Antibody substitutions against the sulfur carrier protein ThiS

The target is the sulfur carrier protein ThiS from Actinomycetes: MNDTKAPLILNGQAEAHAELSVLELIRRETGLALGADGRTAEGTSPGLAAAVNDEVVPRSAWAGTPLQPGDRIELLSAVQGG

The starting antibody Fv, with heavy (H:) and light (L:) chains each numbered sequentially: VH: QVQLQESGPGLVKPSETLSLTCTVSGFSLTDAIIHWVRQAPGKGLEWLGVIVDDGATLYNTPFTSRLTISVDTSKNQFSLKLSSVTAADTAVYYCAREIKGRLVHWGQGTLVTVSS VL: EIVLTQSPDFQSVTPKEKVTITCRASQSIGTYLHWYQQKPDQSPKLLIKHATTLESGIPSRFSGSGSGTDFTLTINSLEAEDAATYYCQQSSGFSFTFGQGTKLEIK

This is the structural model for those sequences.
């Protein structure tokens, strides 16, 4: 069995695979202390949406969605006019 | 039971702002993915944009300067505003809920006519 | 932007015949292609998800095939109630696009 893992593709940029959930990736990218519900202790959200392999992962599913080798992830910021 | 219902004025004058609401029930708004789609009379479906989670939005490129999609969770409502309308904006407007890339639940649609 | 081109734009068909509608994407979209049926004065209805999977409650005469850029919707024994306009839709990421539609009428 080959132990080499395909890289993650985050917003079109390759990086080495890491054992992360979507929630953990967003914690890393934002620096926010997010609970399992994807919110801070104050109830603030990170202002992001996530898609993995062209499927949106809603915030309630971030903690329960592990990233797999080769996954493509898109993070979309909450901004007007795309 | 999931329901979506669009509402709005029906008639809007040119150069003014079209404002619609989509009142929803039967699912949690905090994880909702809501799209707006319109259809000019006799024409095909045109995707306008999406609002995801906490209000992250993406608009179809031709509409980026005129379109605002928002949510008011206290009222179970999503809103669409399209500024500076012309006759070309006459259409039936739908809100629709996405589940894993598909628009599974649709409102009945509301016709907006842009006329002087 | 991913463009979806359907063929034909319009088709007049006889009941019980096989109908084939195609959708071609301007770039590969894997199997993230879905089909809808829209009858006059009604909202669109999801028929096929992920190129090939029938949505619950949809008659088995409908089927879908394809991946990448070329997709087909097939109606294997057309019924009068199938007179409608059919749309493909891609769901790559957050942005959606629709094909221009294929109108089926019954002879």
């Amino acid at each position: 069995m080959n132990d080499t893992k395909a890289p993650l593709i985050l917003n079109g940029q390759a990086e080495a695979h890491a054992e992360l959930s979507v929630l953990e990736l967003i914690r890393r990218e934002t620096g926010l202390a997010l609970g399992a519900d994807g919110r801070t202790a104050e109830g603030t959200s990170p202002g992001l949406a996530a898609a993995v392999n062209d499927e949106v992962v809603p915030r309630s599913a971030w903690a329960g969605t592990p990233l797999q080798p080769g996954d493509r992830i898109e993070l979309l910021s909450a901004v007007q006019g795309g | 039971q999931v329901q979506l219902q669009e509402s709005g004025p029906g008639l809007v004058k040119p150069s003014e702002t079209l404002s619609l609401t989509c009142t929803v029930s039967g699912f949690s708004l905090t994880d909702a993915i809501i799209h707006w789609v319109r259809q000019a009379p006799g024409k095909g479906l045109e995707w306008l944009g999406v609002i995801v989670d906490d209000g992250a939005t993406l608009y179809n490129t031709p509409f980026t300067s005129r379109l605002t999609i928002s949510v008011d969770t206290s009222k179970n409502q999503f809103s669409l505003k399209l500024s500076s309308v012309t006759a070309a904006d006459t259409a039936v407007y739908y809100c629709a809920r996405e589940i894993k890339g598909r628009l599974v639940h649709w409102g009945q649609g509301t016709l907006v006519t842009v006329s002087s | 932007e991913i463009v979806l081109t359907q063929s034909p734009d319009f088709q007049s068909v006889t009941p019980k015949e096989k109908v084939t509608i195609t959708c071609r994407a301007s770039q590969s979209i894997g199997t993230y292609l879905h089909w809808y049926q829209q009858k006059p004065d009604q909202s669109p209805k999801l028929l096929i998800k992920h190129a090939t999977t029938l949505e619950s409650g949809i008659p088995s005469r409908f089927s879908g095939s394809g991946s990448g850029t070329d997709f087909t919707l097939t109606i294997n024994s057309l019924e009068a109630e199938d007179a409608a306009t059919y749309y493909c839709q891609q769901s790559s990421g957050f942005s959606f696009t629709f094909g221009q539609g294929t109108k089926l009428e019954i002879k």

All structures and binding effects described here are predicted by computation rather than measured in a laboratory.

The first trial makes L:S92->Y in the starting design, which serves as the template, the best design so far. This CDR-L3 serine hydrogen-bonds to target D54. For predicted binding, is the variant an upgrade or a downgrade? A large downgrade. No reliable bound structure emerges; the ring may be too bulky for the serine's place.

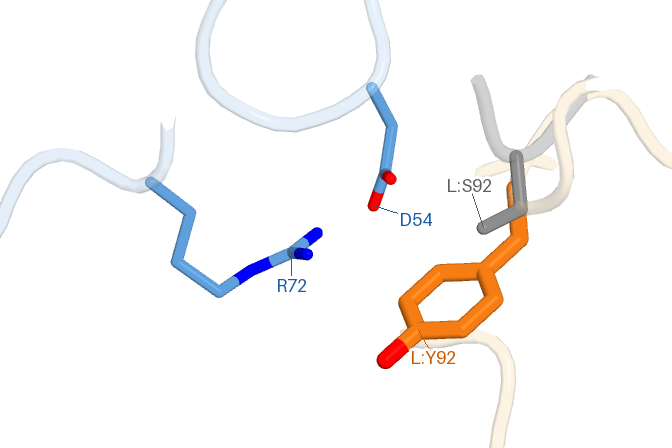
L:S92->Y overlaid on the template's pose, with the old side chain gray, the new one orange and target D54 and R72 blue. Dashes in these pictures mark polar contacts in a single prediction; only those that persist from model to model count as bonds in the text.

In CDR-H2, H:T57 hydrogen-bonds to the backbone of target V79. What is the computed verdict on H:T57->K? Neutral, so the template stays. Lysine only brushes target L76 to A78 and Q80 to G82, which suggests that the hydrogen bond is dispensable.

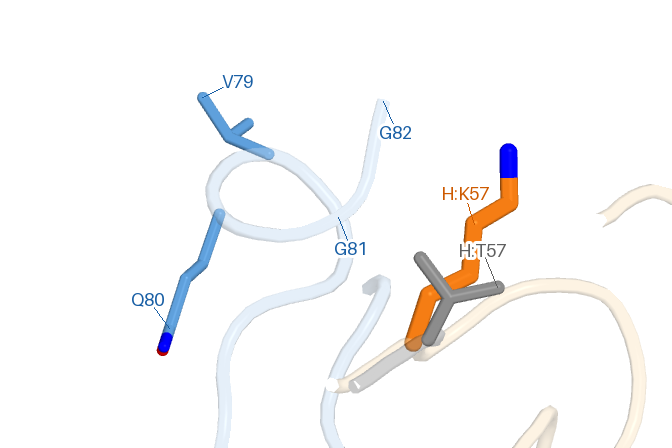
H:T57->K beside target V79, Q80, G81 and G82.

Its neighbor H:L58 rests against target L76. Does H:L58->K sacrifice predicted binding strength? No, it improves, and the variant becomes the template. Lysine still lies against target L76, and L:G93 gains a backbone-to-backbone hydrogen bond with target D54. A flexible, unbranched chain may let the interface settle more comfortably.

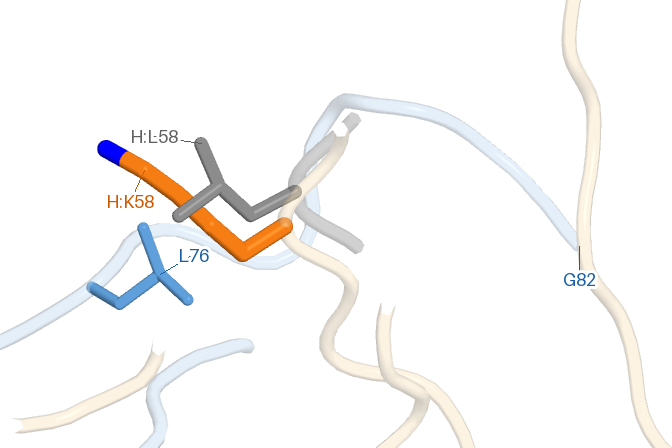
H:L58->K with target L76 and G82.

In CDR-H1, H:T30 has no lasting contact with the target. Is H:T30->D a predicted upgrade or downgrade? An upgrade, and it is carried forward. Aspartate forms a salt bridge with target R39, and its backbone hydrogen-bonds to target R59. A negative charge probably suits this pair of arginines.

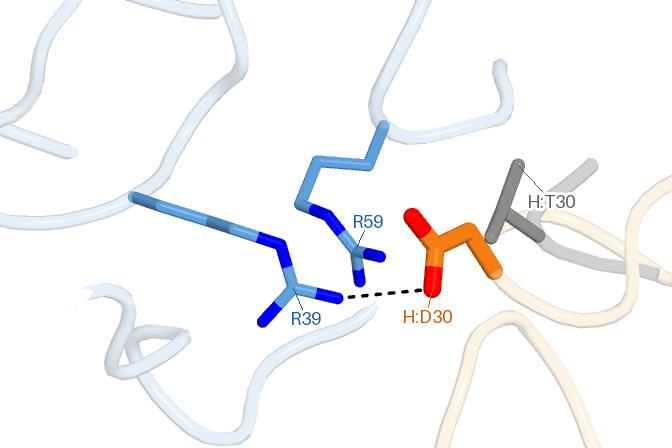
H:T30->D near target R39 and R59.

In CDR-L3, L:F94 lies across target A49, A50, A51, V56, E74 and L76. What is the predicted verdict on L:F94->H? Highly detrimental, so phenylalanine stays. The complex can no longer be modelled with confidence. The smaller, more polar ring is probably a poor cover for this largely nonpolar patch.

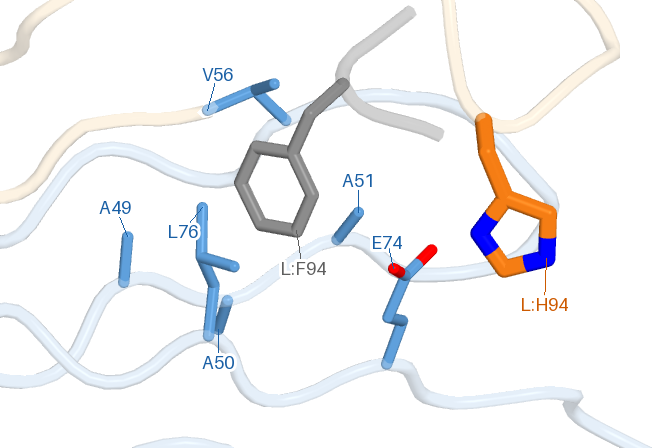
L:F94->H overlaid on the template's pose, with target A49, A50, A51, V56, E74 and L76.

The adjacent L:G93 hydrogen-bonds to target D54 through its backbone. Does L:G93->K sacrifice predicted binding strength? Yes, a great deal, and the template is unchanged. The variant has no dependable docked position. Adding a side chain may crowd the target or distort the loop that presents this backbone.

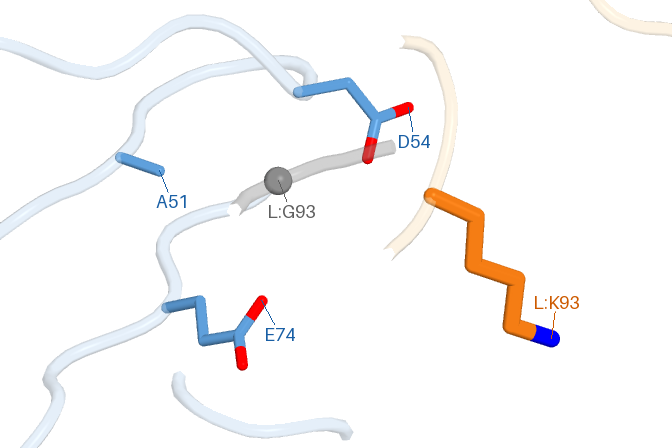
L:G93->K overlaid on the template's pose, with target A51, D54 and E74.

In CDR-H3, H:E98 only grazes target V56. For modelled binding, is H:E98->W an upgrade or a downgrade? A large downgrade, so glutamate remains. No trustworthy complex results. The faint original contact does not explain this, though tryptophan may be too large for the base of the loop.

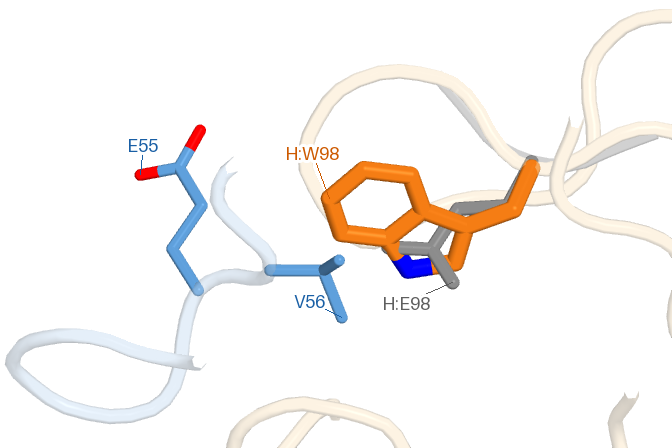
H:E98->W overlaid on the template's pose, with target E55 and V56.

In the same loop, H:K100 just reaches target E55. What is the computed verdict on H:K100->V? Highly detrimental, and the substitution is dropped. The binding arrangement becomes uncertain. A short, branched, nonpolar residue may be a poor neighbor for the target's glutamate, or may reshape the loop.

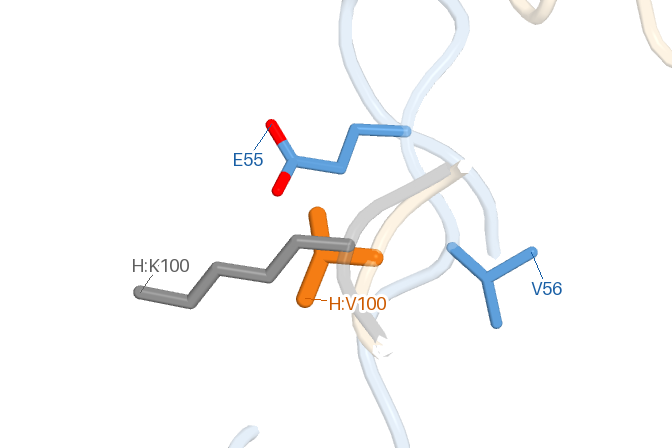
H:K100->V overlaid on the template's pose, with target E55 and V56.

L:G93->H replaces the glycine whose backbone bonds to target D54. Does it sacrifice predicted binding strength? Yes, severely, so glycine stays. As with lysine, the antibody cannot be placed reliably. That two such different residues fare alike suggests a need for glycine's small size or backbone freedom.

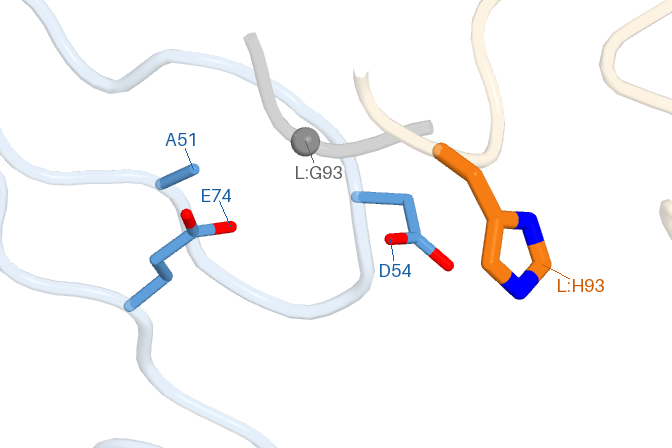
L:G93->H overlaid on the template's pose, with target A51, D54 and E74.

L:F94->I puts an aliphatic side chain where the ring covers the patch around target A49 to A51. Is it a predicted upgrade or downgrade? A large downgrade, and it is set aside. There is no convincing bound structure. Together with the histidine result, this implies that the patch needs a side chain both broad and nonpolar.

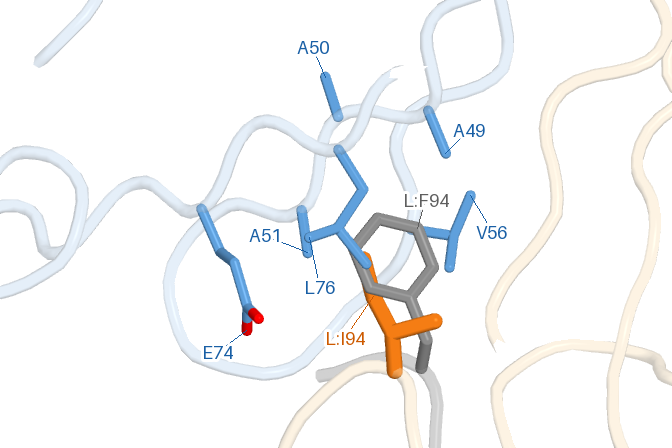
L:F94->I with target A49, A50, A51, V56, E74 and L76.

The template's H:K58 lies against target L76. What is the predicted verdict on H:K58->M? Neutral, so lysine is kept. Methionine makes the same contact without a charge, suggesting that lysine's advantage over leucine comes from its long, unbranched shape.

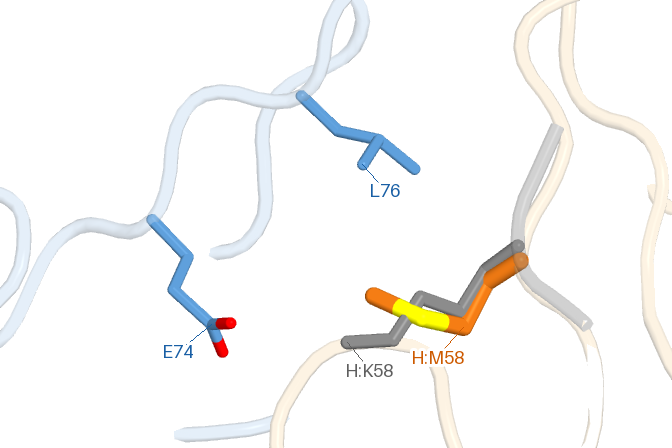
H:K58->M beside target E74 and L76.

H:K100->H changes the CDR-H3 lysine that lightly touches target E55. Does it sacrifice computed binding strength? No, that is roughly preserved, and the template stays. Histidine keeps the light touch, L:H50 gains a hydrogen bond to target E55, and H:D54 trades its salt bridge with target R39 for contact with target S45. H:A56 and H:K58 lose their packing against target A49 and L76, respectively. These shifts may cancel, and histidine's polarity may be why it is tolerated where valine is not.

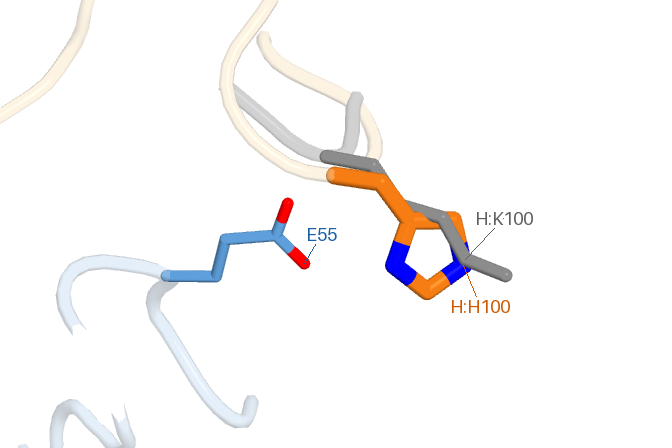
H:K100->H next to target E55.

In CDR-H2, H:D53 leans on target R59 and hydrogen-bonds to its backbone. For predicted binding, is H:D53->F an upgrade or a downgrade? A downgrade, so aspartate remains. The ring contacts target A49, P58 and R59, but the hydrogen bond disappears, as does the one from H:D30 to target R59. Added packing, including L:Y32 against target D54, apparently cannot replace polar interactions at this arginine.

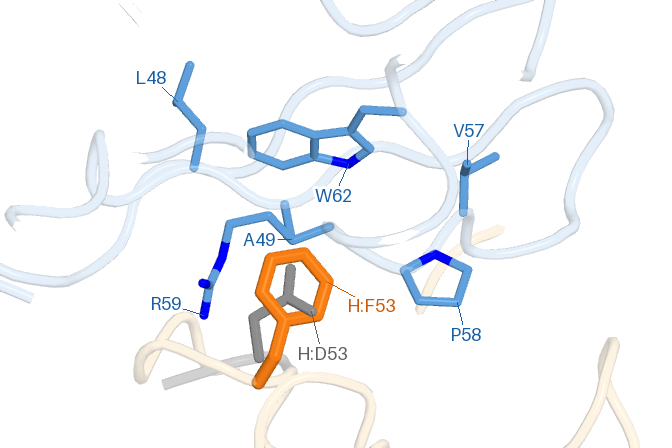
H:D53->F among target L48, A49, V57, P58, R59 and W62.

In CDR-L3, L:S91 makes only glancing contact with target D54. What is the computed verdict on L:S91->D? Detrimental, and serine is retained. The contact stays marginal, but the substitution brings two carboxylates near each other, so repulsion is a likely cause.

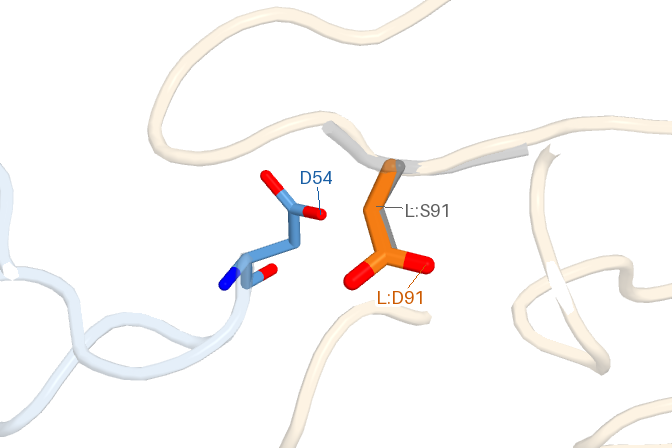
L:S91->D beside target D54.

In CDR-H2, H:A56 sits against target A49 and A78. Does H:A56->P sacrifice predicted binding strength? No, it improves, and proline enters the template. It keeps both contacts and adds target L48 and L76, while L:H50 gains a hydrogen bond to target E55. The ring probably fills this nonpolar spot more fully and may stiffen the loop.

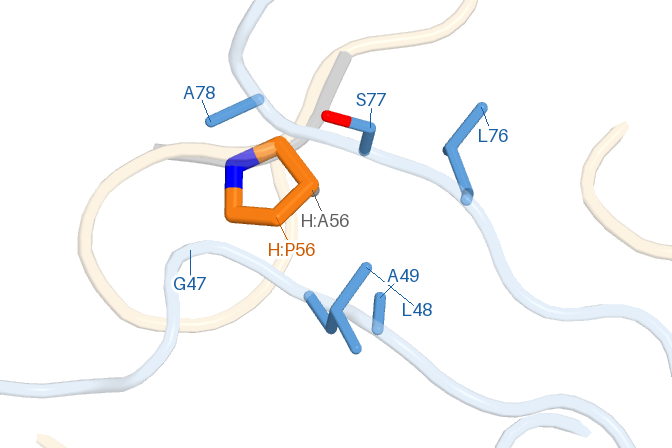
H:A56->P among target G47, L48, A49, L76, S77 and A78.

In this template, L:S91 hydrogen-bonds to the backbone of target D54. Is L:S91->H a predicted upgrade or downgrade? Neither; it is a sideways move and is not adopted. Histidine only skims target D54 and E55, and L:H50 loses its bond to target E55. In apparent compensation, L:Y32 bonds to the backbone of target N53 and rests on target D54, with which L:G93 regains its backbone-to-backbone bond. Tolerance of histidine points to charge, rather than size, as aspartate's problem here.

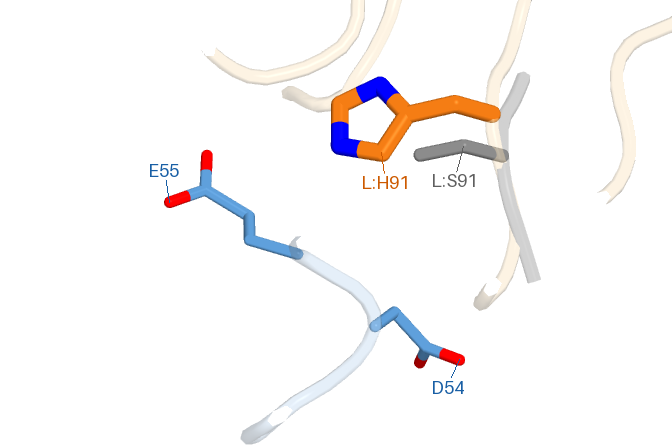
L:S91->H near target D54 and E55.

H:P56 nestles among target L48, A49, L76 and A78. What is the predicted verdict on H:P56->N? Detrimental, so proline stays. Asparagine hydrogen-bonds to the backbones of target L48 and A78 and keeps the packing except at target L76. H:V52 and H:D53 also gain contacts with target V56 and P58, respectively. These gains may not repay the cost of burying a polar amide and giving up proline's rigidity.

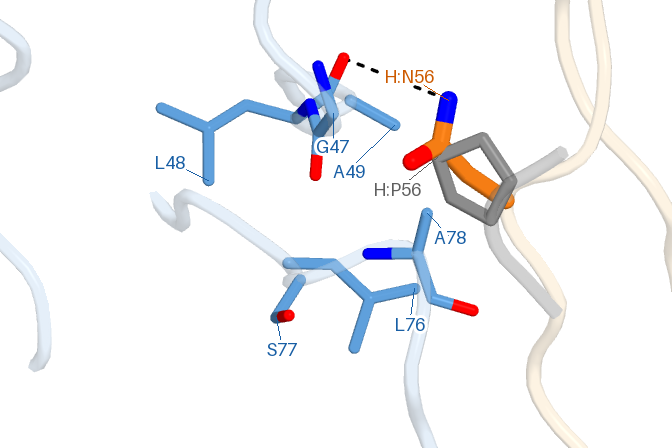
H:P56->N among target G47, L48, A49, L76, S77 and A78.

The best design overall carries H:T30->D, H:A56->P and H:L58->K, and is predicted to bind far better than the start, with a confidently modelled interface.

Its sequence: VH: QVQLQESGPGLVKPSETLSLTCTVSGFSLDDAIIHWVRQAPGKGLEWLGVIVDDGPTKYNTPFTSRLTISVDTSKNQFSLKLSSVTAADTAVYYCAREIKGRLVHWGQGTLVTVSS VL: EIVLTQSPDFQSVTPKEKVTITCRASQSIGTYLHWYQQKPDQSPKLLIKHATTLESGIPSRFSGSGSGTDFTLTINSLEAEDAATYYCQQSSGFSFTFGQGTKLEIK

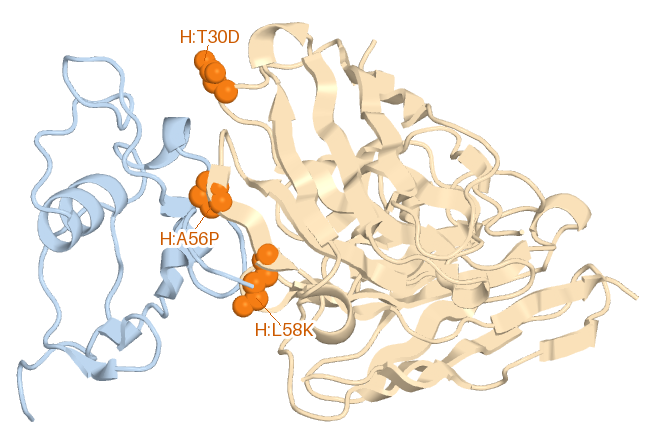
The whole final complex, with the target pale blue, the binder pale orange and the side chains that differ from the start as orange spheres.

The predictions favor a binder that covers the nonpolar strand surface around target A49 and L76. That means a broad hydrophobic ring at L:F94, a compact, rigid H:P56 and a long, unbranched lysine or methionine at H:58. H:I33 and H:V52 add packing against target V56 and A49, though neither is varied here.

Near target R39, R59 and S60, the predictions favor aspartates at H:30 and H:53, with H:D31 and H:D54 hydrogen-bonding to target S60 and S45. The contacts first made by H:D30 do not persist in the final model, so the reason for its benefit remains tentative. At the acidic edge formed by target D54 and E55, they favor glycine at L:93, a small serine at L:92, serine or histidine at L:91 and lysine or histidine at H:100, with L:Y32 and L:H50 engaging target E55.

They argue against added bulk at L:92, L:93 or H:98, a negative charge at L:91, a smaller side chain at L:94, a polar amide at H:56, and nonpolar replacements at H:53 or H:100.